# Design review: a nanobody against Floccifex acylphosphatase

The target is acylphosphatase from Floccifex.

Target sequence: MFPFKKKKQEQIILNPEDKRFCFHFYGKVQGVGFRFVCSQYALQYHLTGWVCNEKDGSVILQIQGCVDKIQQLIQQLHKDTYIRIESYDFKEIPVVKESGFVAKY

Starting nanobody, numbered sequentially along the chain: QVQLQESGGGLVQAGGSLRLSCAASGSVSSIKIGGWYRQAPGKEREFVAAIFKDGDTDYADSVKGRFTISRDNAKNTVYLQMNSLKPEDTAVYYCAVLVRLNTSPIYWGQGTQVTVSS

All structures and binding outcomes here are computational predictions, and none has been measured.

## 1. Asp58→Lys

Asp58, in the binder's CDR2, forms a salt bridge with target Arg35. Lysine in its place is strongly disfavored by the calculation, so the starting design remains the parent. No reliable pose emerges, but the reversed charge probably turns attraction into repulsion.

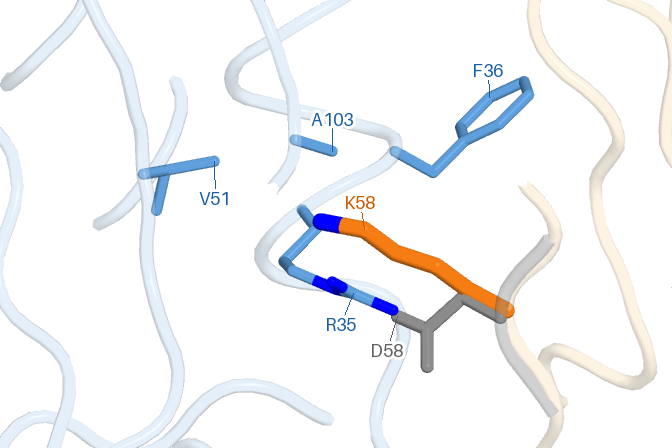
Asp58→Lys overlaid on the parent's pose, with the old side chain gray, the new one orange, and target Arg35, Phe36, Val51 and Ala103 blue. These views use one predicted model apiece and draw its polar contacts as dashes; the text follows the consensus of the predictions, so the two can differ.

## 2. Gly35→Asp

This substitution adds an acidic side chain in CDR1, where binder Gly35 only grazes target Phe36. The predicted loss is large. The binder cannot be placed with confidence, plausibly because burying a charge beside an aromatic ring is costly and space is tight.

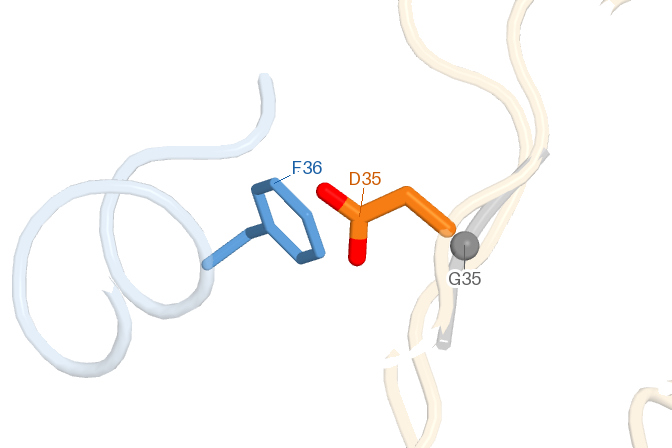
Gly35→Asp overlaid on the parent's pose, beside target Phe36.

## 3. Ala50→Pro

Binder Ala50, in CDR2, also lies just within reach of target Phe36. Proline here is predicted to be very harmful, and leaves the pose uncertain. It lacks a backbone hydrogen-bond donor and may distort the strand beside the target's ring.

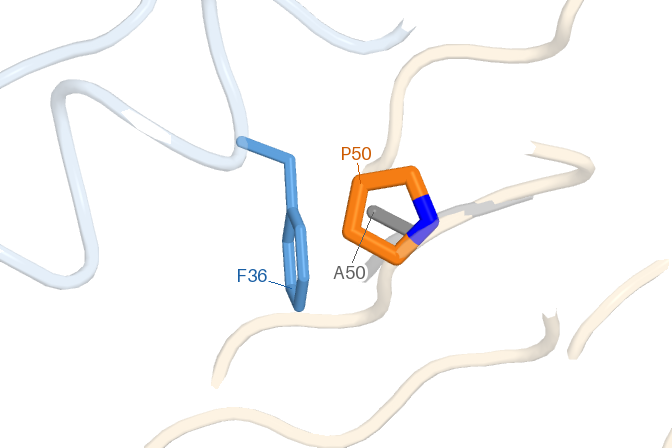
Ala50→Pro with target Phe36.

## 4. Asp58→Ser

Small, neutral serine replaces the binder aspartate that pairs with target Arg35. This is expected to hurt badly, and no dependable complex results. Since removing the charge is costly, as reversing it is, the salt bridge itself appears to matter.

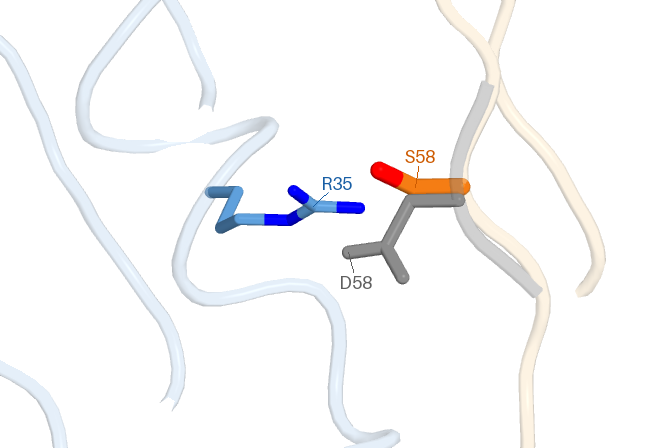
Asp58→Ser overlaid on the parent's pose, beside target Arg35.

## 5. Ile106→Glu

In CDR3, binder Ile106 rests against target Gln40. The calculation disfavors glutamate here. Its contacts cannot be assigned reliably, though a charged group is probably a poor replacement for nonpolar surface against this target helix.

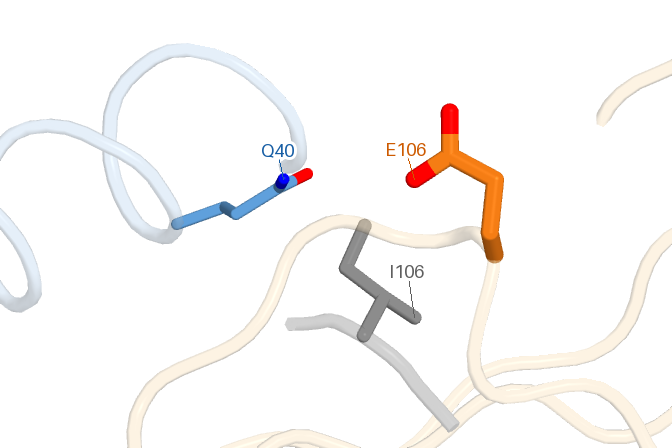
Ile106→Glu overlaid on the parent's pose, beside target Gln40.

## 6. Gly35→Met

Flexible, nonpolar methionine replaces the binder glycine at the edge of target Phe36. The result is a large predicted loss, with no trustworthy pose. Both charged and hydrophobic side chains fare poorly here, which suggests a lack of room.

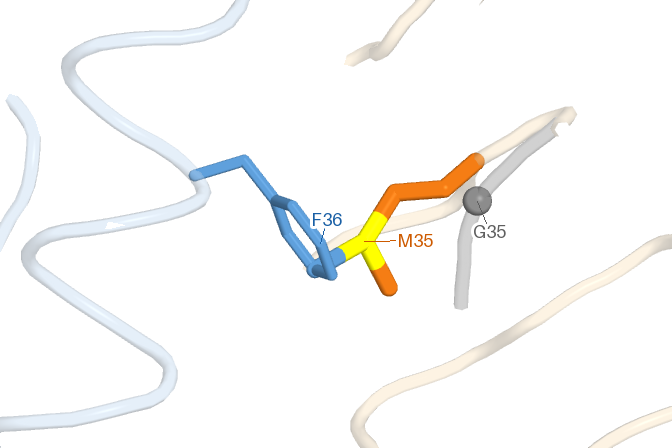
Gly35→Met with target Phe36.

## 7. Phe52→Ala

The ring of binder Phe52, in CDR2, lies against target Arg35, Phe36 and Ala103. Trimming it to alanine is predicted to be harmful. The pose becomes uncertain, and a methyl group presumably cannot cover the same patch.

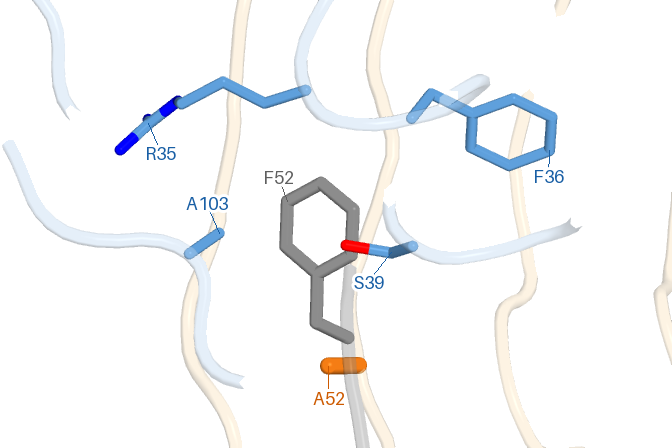
Phe52→Ala overlaid on the parent's pose, with target Arg35, Phe36, Ser39 and Ala103.

## 8. Ala50→Leu

Leucine adds bulk where binder Ala50 brushes target Phe36. The calculation strongly disfavors it and gives no convincing placement. Together with the proline design, this suggests that the site needs a small residue that leaves the strand undisturbed.

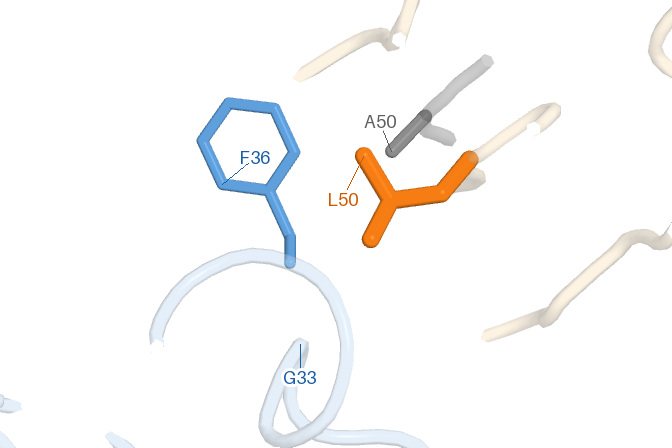
Ala50→Leu with target Gly33 and Phe36.

## 9. Thr103→Leu

Binder Thr103, in CDR3, has no consistent contact with the target. Leucine is predicted to be harmless but no real help, and is not carried forward. Leu103 reaches target His46, while binder Glu44 loses its hydrogen bond to target Thr81 and its backbone hydrogen bond with target Tyr82. These changes may cancel out.

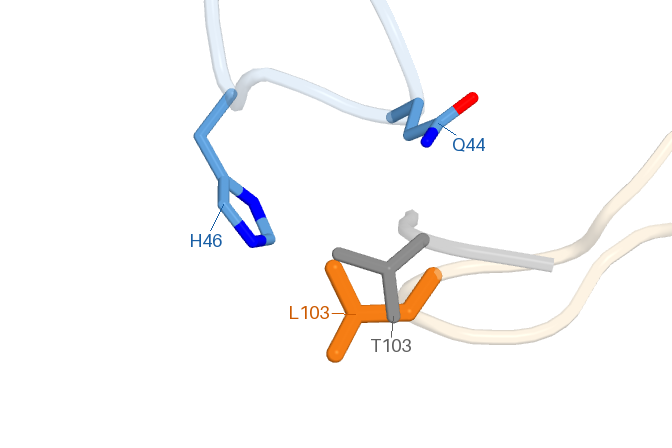
Thr103→Leu with target Gln44 and His46, the parent overlaid on the new pose.

## 10. Lys32→Asp

This substitution reverses the charge of binder Lys32, a CDR1 residue with no lasting target contact. The predicted gain is large, and the design becomes the parent.

Asp32 only grazes target Leu43. Elsewhere, binder Leu98 gains contact with target Ser39 and binder Pro105 with target Gln44, while binder Glu44 loses its hydrogen bond to target Thr81. The aspartate's own contact hardly explains the gain, so it may act indirectly, helping CDR3 settle against the target helix.

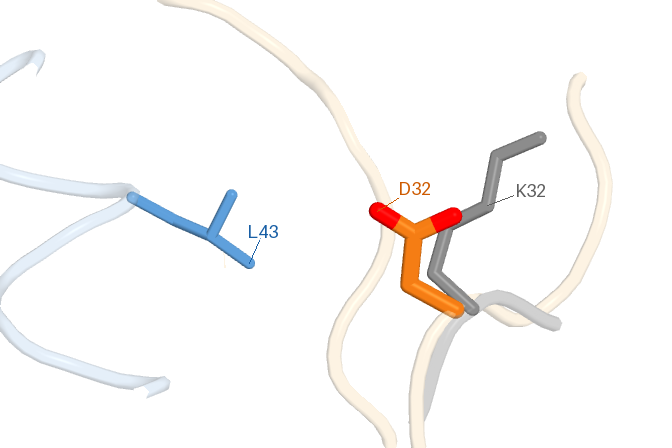
Lys32→Asp with target Leu43, the earlier binder overlaid on the new pose.

## 11. Phe52→Trp

In this parent, binder Phe52 touches target Arg35 and Ala103. Enlarging the ring to tryptophan is expected to hurt considerably. Trp52 keeps both contacts and adds target Phe36, but binder Asp58 loses a hydrogen bond to target Asn53. Binder Glu44 and Leu98 also lose packing against target Tyr82 and Phe36, respectively. The bulky ring may shift the rest of the interface.

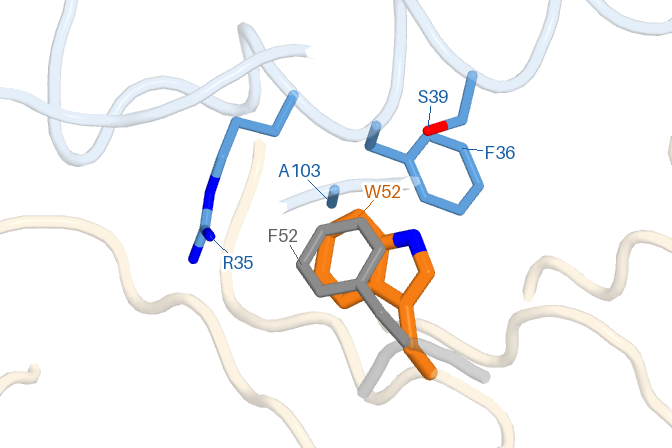
Phe52→Trp with target Arg35, Phe36, Ser39 and Ala103.

## 12. Tyr59→Phe

Binder Tyr59, in CDR2, makes marginal contact with target Gly31. Removing its hydroxyl brings a predicted loss. Phe59 makes the same marginal contact, so the contacts do not explain the result.

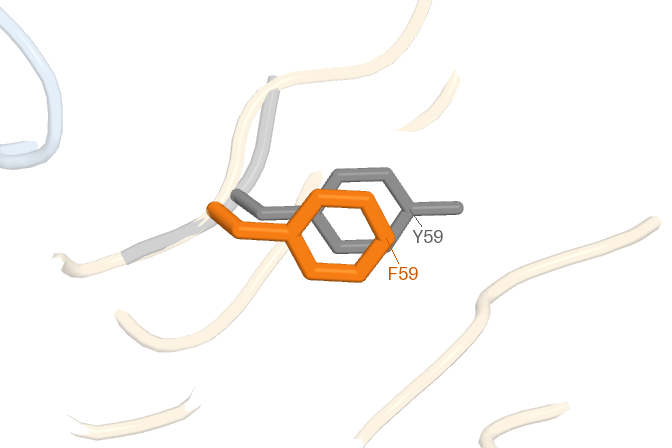
Tyr59→Phe, with no target residue near enough to be drawn.

## 13. Asp32→Ser

Serine removes the charge from binder Asp32, which skims target Leu43. This design is strongly disfavored by the calculation. Ser32 has no consistent target contact, binder Leu98 parts from target Ser39 and Gln40, and binder Glu44 loses packing against target Tyr82. The earlier gain therefore seems to depend on having aspartate, beyond simply removing lysine.

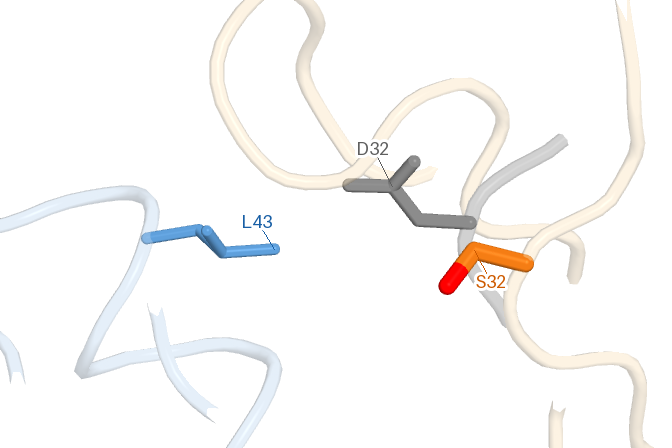
Asp32→Ser with target Leu43.

## 14. Ile106→Tyr

Binder Ile106 now sits against both Phe36 and Gln40 of the target. Tyrosine is predicted to be very harmful. It retains both partners, but binder Leu98 loses target Phe36 and Ser39, and binder Glu44 loses packing against target Tyr82. With glutamate also disfavored, the position seems to suit a compact nonpolar side chain.

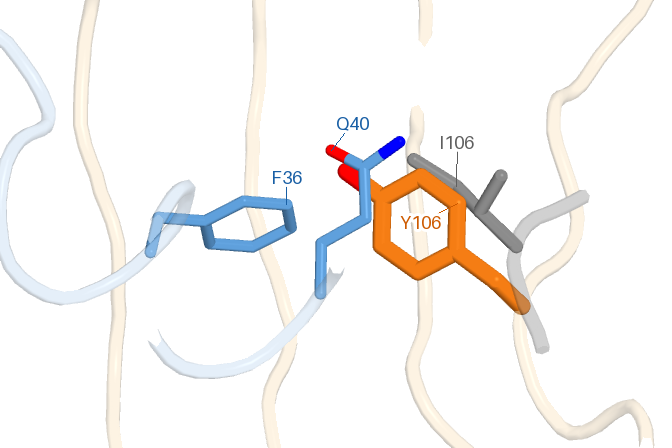
Ile106→Tyr with target Phe36 and Gln40.

## 15. Leu98→Ile

Binder Leu98, in CDR3, spans Phe36, Ser39, Gln40 and Leu43 along the target helix. Exchanging it for its isomer is expected to hurt. Ile98 keeps only target Leu43, and binder Pro105 loses target Gln44. Branching closer to the backbone probably fits this surface less well, even at equal size.

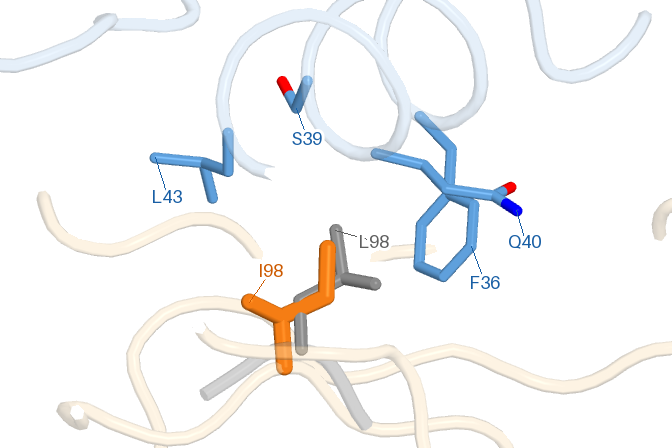
Leu98→Ile with target Phe36, Ser39, Gln40 and Leu43.

## 16. Pro105→Arg

Arginine replaces binder Pro105, which leans on target Leu43 and Gln44 from CDR3. The calculation disfavors the change. Arg105 finds no stable partner, although binder Ser104 now meets target Leu43. Proline likely supplies both a snug contact and a useful constraint on the loop.

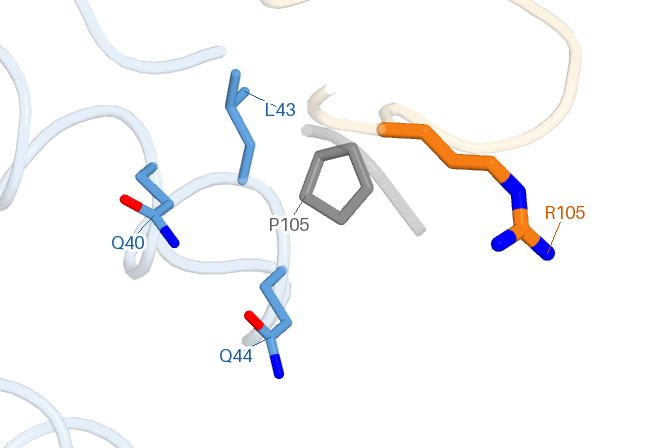
Pro105→Arg with target Gln40, Leu43 and Gln44.

## 17. Phe52→Tyr

This substitution adds a hydroxyl to the binder ring that touches target Arg35 and Ala103. It is predicted to be helpful and joins Asp32 in the parent.

Tyr52 keeps both contacts, meets target Phe36 and hydrogen-bonds to that residue's backbone, while binder Leu98 loses its contact with Phe36. Tryptophan also reaches Phe36 yet is disfavored, so the benefit probably comes from gaining a hydrogen bond with little added bulk.

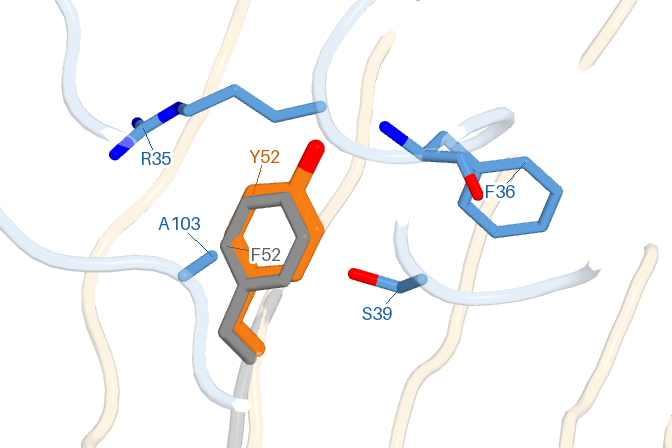
Phe52→Tyr with target Arg35, Phe36, Ser39 and Ala103.

## 18. Ser104→Asn

Binder Ser104, in CDR3, has no persistent target contact in the parent. Asparagine is favored by the calculation and is kept. Asn104 only brushes target Gln44, but binder Leu98 regains target Phe36, which suggests an adjustment in how the loop sits.

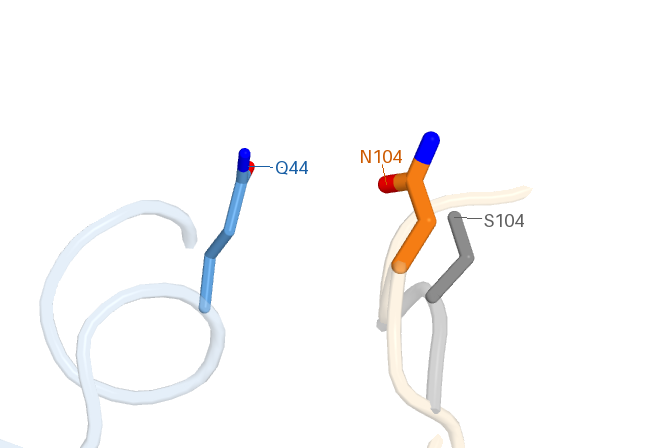
Ser104→Asn with target Gln44.

## The final design and what the target wants

The best design combines Lys32→Asp, Phe52→Tyr and Ser104→Asn. It shows a large predicted gain over the start, and its interface is modelled with confidence.

Final sequence: QVQLQESGGGLVQAGGSLRLSCAASGSVSSIDIGGWYRQAPGKEREFVAAIYKDGDTDYADSVKGRFTISRDNAKNTVYLQMNSLKPEDTAVYYCAVLVRLNTNPIYWGQGTQVTVSS

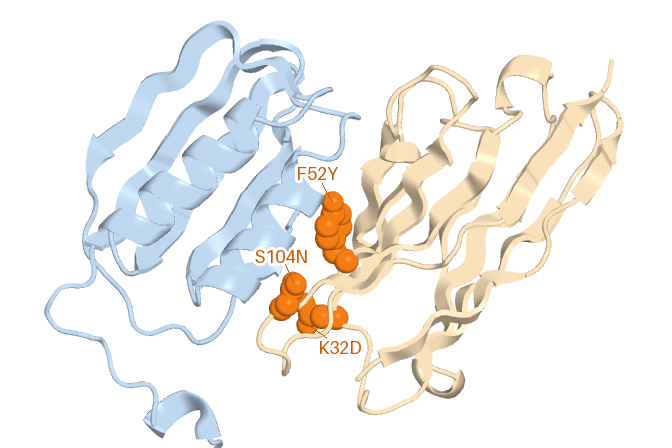
The final complex, with the target pale blue, the binder pale orange and the side chains of Asp32, Tyr52 and Asn104 as orange spheres.

The predictions favor a close, largely nonpolar fit around target Phe36, supplied by binder Ile33, Tyr37, Tyr52, Ala96, Leu98 and Ile106. Of the residues tried, they prefer tyrosine at 52, leucine at 98 and isoleucine at 106, with neighboring Gly35 and Ala50 left small. Farther along the helix, they favor binder Pro105 against target Leu43 and Gln44.

Beside target Arg35, the predictions favor negative charge. Binder Asp56 and Asp58 both form salt bridges with it, though only Asp58 is tested by substitution. The framework contacts are likewise untested: binder Phe47 covers target Gly31 to Gly33, binder Glu44 and Glu46 meet the target loop at Thr81 and Tyr82, and binder Asp61 pairs with target Lys28.

At the rim, binder Asp32 and Asn104 are favored despite little direct contact, possibly through the seating of CDR3, and Tyr59 is preferred with its hydroxyl. The predictions argue against losing the binder's acid at 32 or 58, crowding 35 or 50, placing alanine or tryptophan at 52, and placing glutamate or tyrosine at 106. An added contact is not enough for a predicted gain when others are lost across the interface.